# Mutating an antibody Fv against a ubiquitin-like domain

The target is a ubiquitin-like domain-containing protein from Nepetoideae. All structures and all effects on binding described here are computed, not measured; residues are numbered sequentially along each chain.

Target sequence: MEGRATTSGKSRLDQPLQHKTVVAIKSQDGDTAYYRVEREKKIGVLLSIYCKGRNIKKSDVTFIHDGVRIQPTKTFIQLGIKDGDEIDAMVHQNGGGYLC

Starting design, heavy then light chain: VH: DVQLQESGPSLVKPSQTLSLTCSVTGDPGIIIVVSWIRKFPGNRLEYMGFVIYNRSTKYNPSLKSRISITRDTSKNQYYLDLNSVTTEDTATYYCANDNLNYWGQGTLVTVSA VL: DIVLTQSPATLSVTPGNSVSLSCRASQSISKNLHWYQQKSHESPRLLIKYASTLESGIPSRFSGSGSGTDFTLSINSVETEDFGMYFCQQRSSYPRTFGGGTKLEIK

This is the structural model for those sequences.
Amino acid sequence: MEGRATTSGKSRLDQPLQHKTVVAIKSQDGDTAYYRVEREKKIGVLLSIYCKGRNIKKSDVTFIHDGVRIQPTKTFIQLGIKDGDEIDAMVHQNGGGYLC
Amino acid sequence: DVQLQESGPSLVKPSQTLSLTCSVTGDPGIIIVVSWIRKFPGNRLEYMGFVIYNRSTKYNPSLKSRISITRDTSKNQYYLDLNSVTTEDTATYYCANDNLNYWGQGTLVTVSA
Amino acid sequence: DIVLTQSPATLSVTPGNSVSLSCRASQSISKNLHWYQQKSHESPRLLIKYASTLESGIPSRFSGSGSGTDFTLSINSVETEDFGMYFCQQRSSYPRTFGGGTKLEIK
């Protein structure tokens, strides 16, 4: 919608946003980060970027969309993630686990 | 690469509205959120609020009755309006992205009679 | 609002020595703290994200640590280009707030 081209078939500089969407990752500790992603890509890439930026292990975090645990091998399209949707990041506190 | 640049008046009279523009150029698709931050004399920074590209705004409660942050997607421009200014609103105003790793150069606005 | 208290307000150092700058939050912010540098006549520059993650392009002599309420920015072997203001910023609670800053100056 904003910051990138909004229509199909334009040049790379005007690339339409229909192949991209914005998602938010909302952590249980109050932070929200926003990402523009390609809808045909696997969500695991985004989840890895999120964890790397916070220096946490993916195994210590559960990612949830619409009450359902995200399978990292699924694409954003396959998960039904729409523009502006939120993903919840839930850090497990098992024996000294990390906060997200 | 992406560039943000603030523009607007450098002098505003008390009781008027301060209006600034943040223009995003280069690769504007990197910018999802535009934030406004100001730096007062004496080096105090204040986070004023932000707008998400397809969502409503979120404002610092201390400014909520006076502030409006808007955008024009066709121009890749973001706007700050601060109503009813006083001399205490004299500051350098910056626009930036969500992570605050892309900043405009800042523009000094003086509120003076 | 979450208050971030930075200390010391001014820190004088001879280049080559190491320093630590403190940021204390009025309540827990987990690791949701960023560090910025601002030199005279420049915009702020992001150094450290989420307490400890070094931003791309920032020299490795900068590092961050802490969680909860107590955070530290460390600069090993200060260089002349490091002098200026340093700010911490939290994003755990709205409104997002900044610390009052630490001025790093040549001794």

## Heavy G29V/N54D with light N32G/R91G

What happens when the starting design takes all four mutations at once? The combination is predicted to destabilize the complex strongly, so the starting design remains the best design so far. Heavy Gly29 (CDR-H1) makes a backbone hydrogen bond to target Arg36, and heavy Asn54 (CDR-H2) bonds to target Asp83. Light Asn32 (CDR-L1) bonds to target Asp29 and touches Asp31, while light Arg91 (CDR-L3) forms a salt bridge with Asp31. The model finds no reliable placement for the variant. Asp54 probably brings unwelcome negative charge near Asp83, but four changes together cannot be separated.

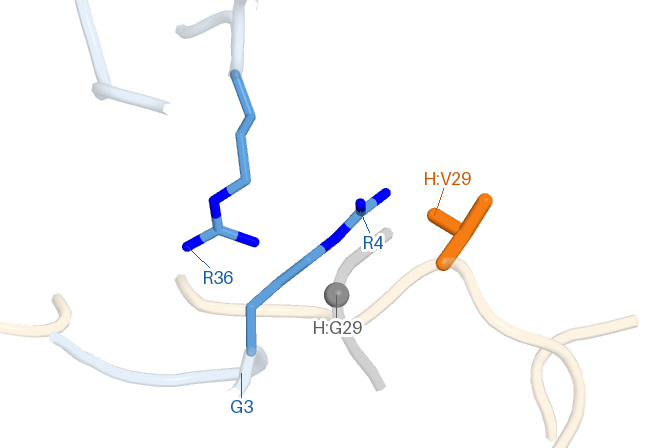
Heavy G29V, old side chain gray and new one orange, laid onto the earlier design's pose, with target Gly3, Arg4 and Arg36 in blue. Here and below, any dashes link polar atoms that lie close in one sampled model; the text counts only contacts that most of the models share.

## Light Y50A

How much depends on the light Tyr50 side chain in CDR-L2? A great deal: Y50A is predicted to be strongly destabilizing, and it is not kept. Tyr50 hydrogen-bonds to target Asp31 and Arg54 and rests against both. Alanine has neither the aromatic ring nor a polar group, which likely explains the loss, though the variant's own contacts cannot be modelled with confidence.

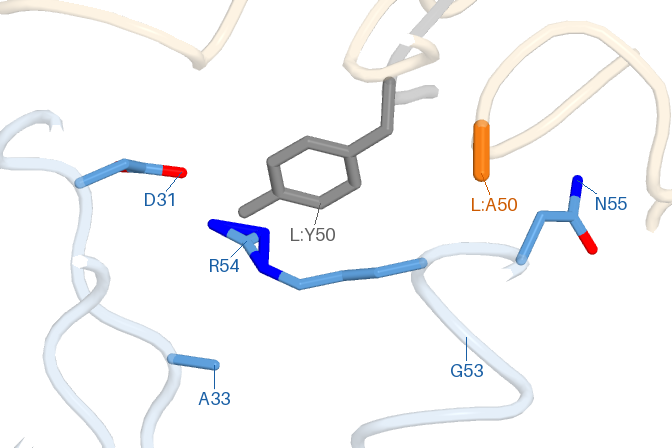
Light Y50A, with target Asp31, Ala33, Gly53, Arg54 and Asn55.

## Heavy V33I/Y53F with light N32S/S92V

Can the best design so far absorb these four modest-looking swaps? Together they are predicted to destabilize the complex strongly, and the design stays unchanged. Heavy Val33 (CDR-H1) sits against target Tyr34; heavy Tyr53 (CDR-H2) covers Val22 and hydrogen-bonds to Asp83. Light Asn32 bonds to Asp29, and light Ser92 (CDR-L3) bonds to the Asp29 backbone. Phenylalanine and valine cannot replace the side-chain hydrogen bonds of Tyr53 and Ser92, a likely cost. With no trustworthy pose, the shares remain unknown.

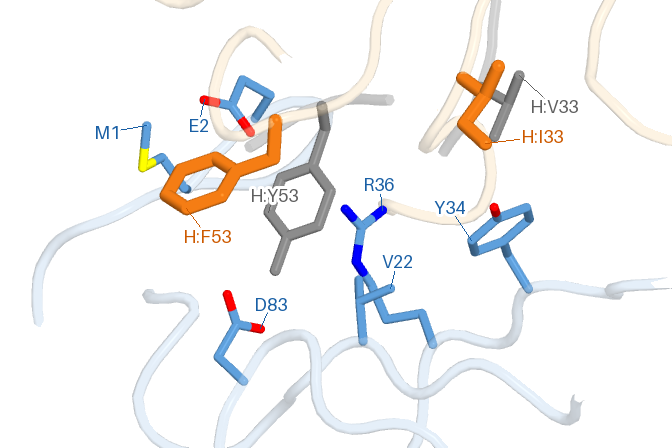
Heavy Y53F and V33I laid onto the earlier design's pose, with target Met1, Glu2, Val22, Tyr34, Arg36 and Asp83.

## Heavy I32W

Would a large aromatic side chain serve better at heavy position 32, in CDR-H1? I32W is predicted to destabilize the complex, plainly though not drastically, so isoleucine stays. Ile32 nestles among target Val22, Tyr34, Tyr35 and Arg36. Tryptophan is much bulkier and may not fit that space; its modelled placement is too uncertain to check.

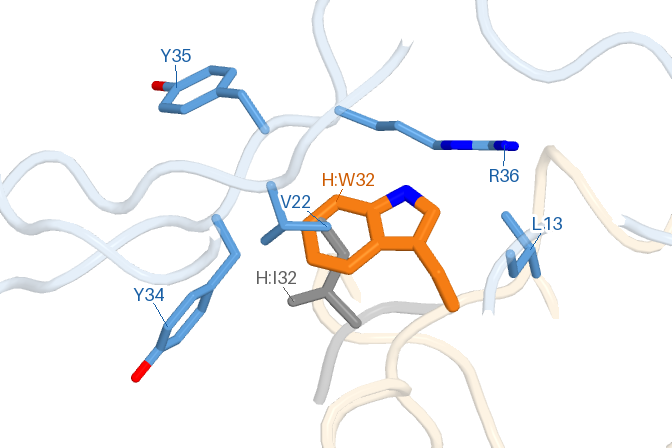
Heavy I32W, with target Leu13, Val22, Tyr34, Tyr35 and Arg36.

## Light N32K

Light Asn32 faces two target acids, Asp29 and Asp31. Does a positive charge help there? No: N32K is predicted to be strongly destabilizing and is dropped. Asn32 hydrogen-bonds to Asp29 and touches Asp31. Opposite charges should attract, so charge alone does not explain the result, and the model gives no dependable view of Lys32.

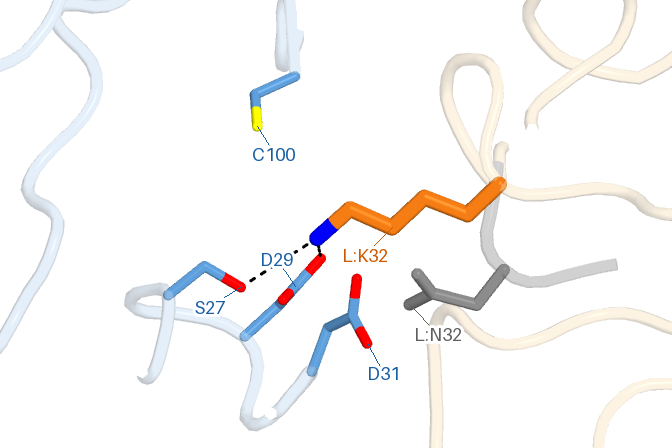
Light N32K, with target Ser27, Asp29, Asp31 and Cys100.

## Heavy G29S/V33E with light Y50T/S52G

What do these four mutations do in combination? The complex is predicted to be strongly destabilized, and none is carried forward. Heavy Gly29 supplies the backbone bond to target Arg36, heavy Val33 lies on Tyr34, and light Tyr50 engages Asp31 and Arg54. Light Ser52 (CDR-L2) has only slight contact with Asn55. Threonine lacks tyrosine's ring, a probable contributor, but the pose is unreliable and the effects are not isolated.

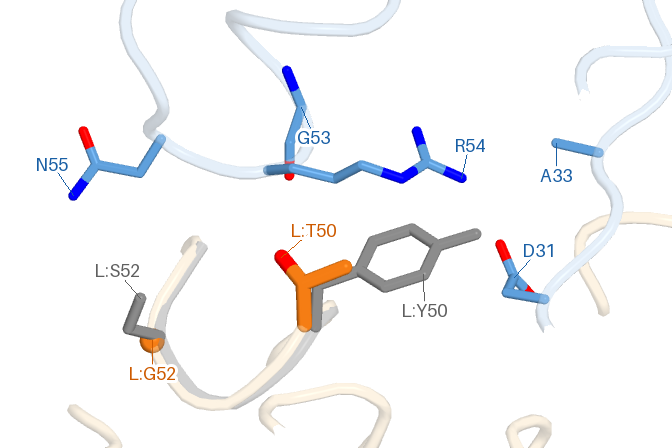
Light Y50T and S52G laid onto the earlier design's pose, with target Asp31, Ala33, Gly53, Arg54 and Asn55.

## Heavy I52L

Does it matter which nonpolar side chain occupies heavy position 52, in CDR-H2? I52L is predicted to stabilize the complex and becomes part of the best design so far. Both isoleucine and leucine rest on target Tyr34, so the nonpolar contact is preserved. The pose shifts, but the listed contacts do not explain the gain.

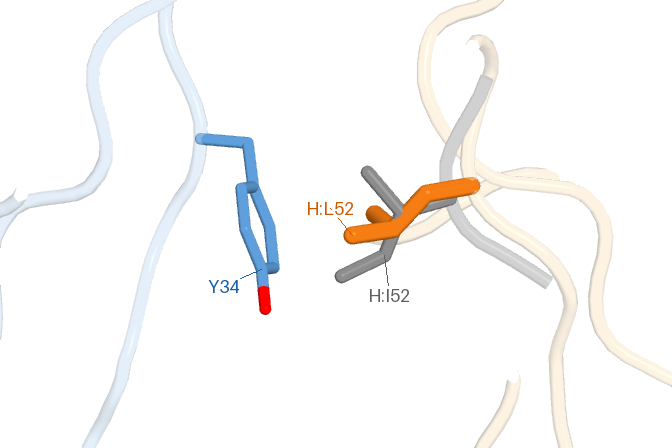
Heavy I52L, with target Tyr34.

## Heavy I32L

Does the same swap, isoleucine to leucine, suit heavy position 32? Here it is predicted to destabilize the complex, and Ile32 is retained. Leu32 still meets target Val22, Tyr34, Tyr35 and Arg36, exactly the residues Ile32 meets. The two side chains differ in shape, not size, so fit may matter, but the contacts themselves show no reason.

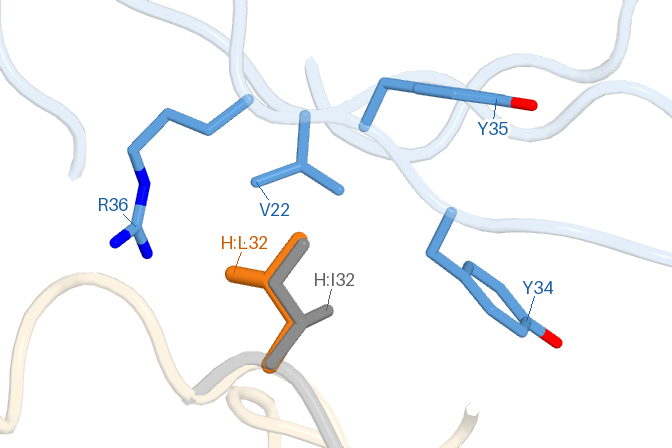
Heavy I32L, with the old binder laid onto the new pose and target Val22, Tyr34, Tyr35 and Arg36.

## Heavy G29E

What can a side chain add at heavy position 29, where glycine offers only its backbone? G29E is predicted to have a stabilizing effect and is carried forward. The backbone hydrogen bond to target Arg36 survives, and Glu29 adds a salt bridge with Lys20. This attraction between opposite charges is the likely source of the improvement.

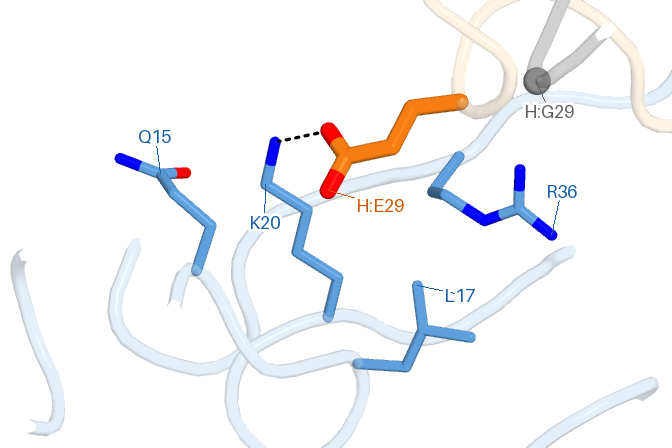
Heavy G29E, with target Gln15, Leu17, Lys20 and Arg36.

## Heavy I32Y

Could tyrosine, both aromatic and polar, improve on heavy Ile32? I32Y is predicted to destabilize the complex strongly, so it is rejected. Yet Tyr32 keeps all four of isoleucine's target neighbors and gains a hydrogen bond to the backbone of Tyr34, which heavy Phe50 now touches too. The pose also shifts. Tyrosine's greater bulk may carry a cost that the contacts do not reveal.

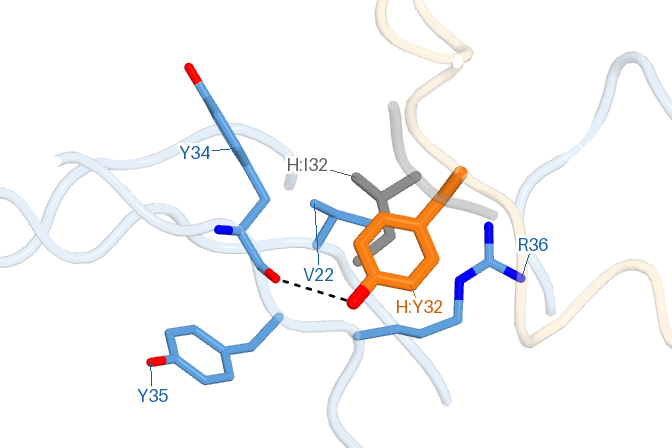
Heavy I32Y, with the old binder laid onto the new pose and target Val22, Tyr34, Tyr35 and Arg36.

## Heavy E29Y/L52W/D98Y with light R91Y

What if four positions become aromatic together? The result is predicted to be a strongly destabilized complex, and the best design so far stands. Heavy Glu29 pairs with target Lys20, heavy Leu52 lies on Tyr34, and light Arg91 pairs with Asp31. Heavy Asp98 (CDR-H3) only grazes Thr32, Ala33 and Tyr34. Uncharged Tyr29 cannot keep the salt bridge to Lys20, a likely loss, though no firm pose emerges and the mutations are not tested singly.

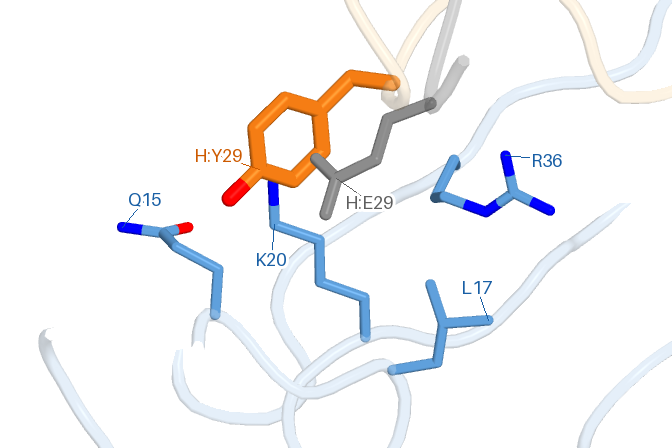
Heavy E29Y laid onto the earlier design's pose, with target Gln15, Leu17, Lys20 and Arg36.

## Light S52N/T53V

Two neighbors in CDR-L2 change here: what is the net effect? The pair is predicted to stabilize the complex and is carried forward. Ser52 has little contact with target Asn55, whereas Asn52 hydrogen-bonds to it. Thr53 bonds to the Gly53 backbone; Val53 gives that up but lies against Gly53, Arg54 and Asn55. The added polar and nonpolar contacts plausibly outweigh the lost bond, although the pose shifts and neither mutation is isolated.

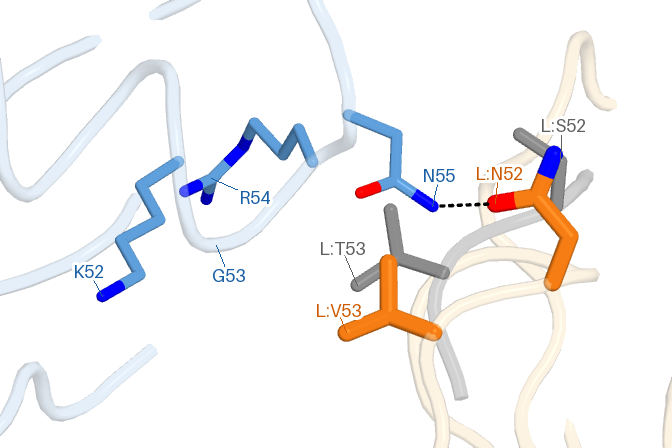
Light T53V and S52N, with target Lys52, Gly53, Arg54 and Asn55.

## Heavy P28V/I32H with light Y50P/R91K

How does the best design so far respond to this mixed set? It is predicted to be strongly destabilized, and all four mutations are discarded. Heavy Pro28 (CDR-H1) has no lasting target contact, but heavy Ile32 sits among Val22, Tyr34, Tyr35 and Arg36. Light Tyr50 holds Asp31 and Arg54, and light Arg91 holds Asp31. Proline lacks tyrosine's ring and hydroxyl, a probable part of the cost; the uncertain model allows no finer division.

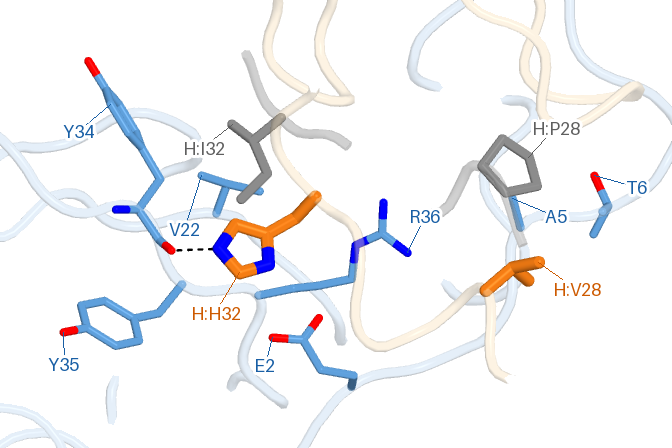
Heavy I32H and P28V, with target Glu2, Ala5, Thr6, Val22, Tyr34, Tyr35 and Arg36.

## Heavy I32L, with heavy Glu29 and light Asn52/Val53 present

Does leucine fare differently at heavy position 32 now that its surroundings have changed? It does not: I32L is again predicted to destabilize the complex, and isoleucine remains. The same four target residues, Val22, Tyr34, Tyr35 and Arg36, line the side chain before and after. The pose shifts, but the contacts still offer no clear explanation.

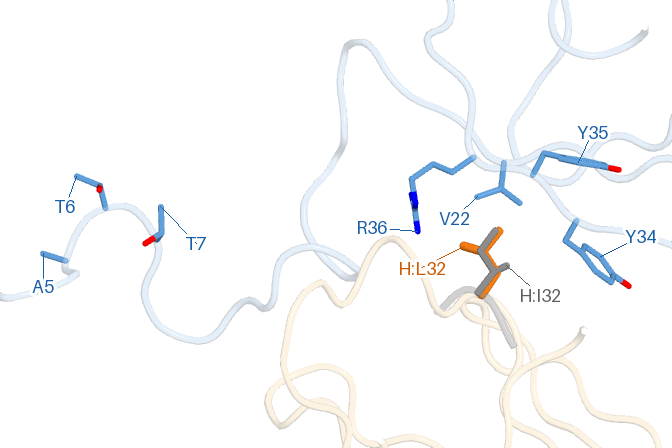
Heavy I32L, with target Ala5, Thr6, Thr7, Val22, Tyr34, Tyr35 and Arg36.

## Heavy Y53W with light K31R/N32S/R91S

What happens when a larger aromatic on the heavy chain joins three light-chain changes? The set is predicted to stabilize the complex, and all four mutations are kept. Heavy Tyr53 touches target Val22 and Asp83 and hydrogen-bonds to Asp83 and the Gly84 backbone. Trp53 keeps the Asp83 bond and spreads over Val22, Tyr34, Asp83 and Gly84.

On the light chain, Lys31 has no steady contact, while Arg31 reaches Tyr98. Ser32 keeps a bond to Asp29 but loses asparagine's bond to that residue's backbone. Ser91 replaces arginine's salt bridge with a hydrogen bond to Asp31 and loses the bond to the Thr32 backbone. Elsewhere, heavy Ile31 gains a backbone bond to Arg36, and light Ser92 gains one to Asp29 as light Ser30 loses its own. Tryptophan's broader nonpolar surface may help, but the shifted pose and joint changes leave credit unassigned.

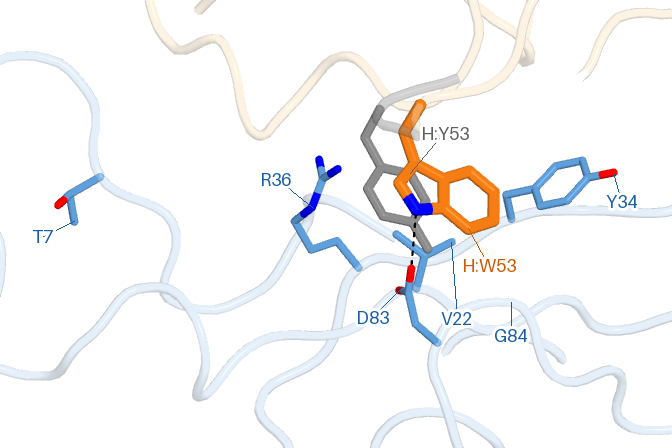
Heavy Y53W, with target Thr7, Val22, Tyr34, Arg36, Asp83 and Gly84.

## The best design overall

This last design is the best overall, predicted to be strongly stabilized relative to the start, with a confidently modelled interface. It combines heavy G29E/I52L/Y53W with light K31R/N32S/S52N/T53V/R91S.

Best design, heavy then light chain: VH: DVQLQESGPSLVKPSQTLSLTCSVTGDPEIIIVVSWIRKFPGNRLEYMGFVLWNRSTKYNPSLKSRISITRDTSKNQYYLDLNSVTTEDTATYYCANDNLNYWGQGTLVTVSA VL: DIVLTQSPATLSVTPGNSVSLSCRASQSISRSLHWYQQKSHESPRLLIKYANVLESGIPSRFSGSGSGTDFTLSINSVETEDFGMYFCQQSSSYPRTFGGGTKLEIK

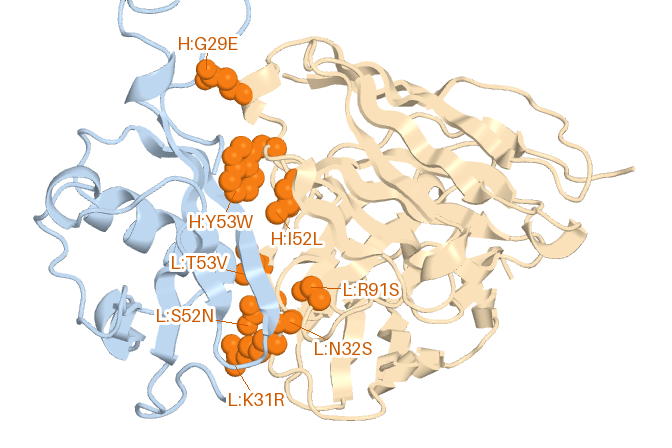
The whole complex, target pale blue and binder pale orange, with side chains that differ from the start as orange spheres.

## What this target wants from a binder

The predictions favor a nonpolar heavy-chain center. Position 32 wants isoleucine: leucine, tryptophan and tyrosine each fail alone, and histidine fails in a group. Leucine suits position 52 against target Tyr34. Valine remains at 33, where isoleucine and glutamate appear only in losing groups. At 53, tryptophan is favored within a group; an aromatic that can also hydrogen-bond to Asp83 seems useful.

Charge helps where it finds a partner, as heavy Glu29 does with target Lys20. It is no general rule: lysine at light 32 fails beside two acids. Serine there appears in both a losing and a winning group, so its own effect is unsettled. Light Arg91 can give way to serine in the right company, despite the lost salt bridge.

Light position 50 calls for tyrosine, facing Asp31 and Arg54; alanine fails alone, and threonine and proline fail in groups. Next to it, asparagine at 52 and valine at 53 are favored as a pair. Above all, avoid judging a mutation by its contacts alone: heavy I32Y gains some and is still predicted to bind far worse.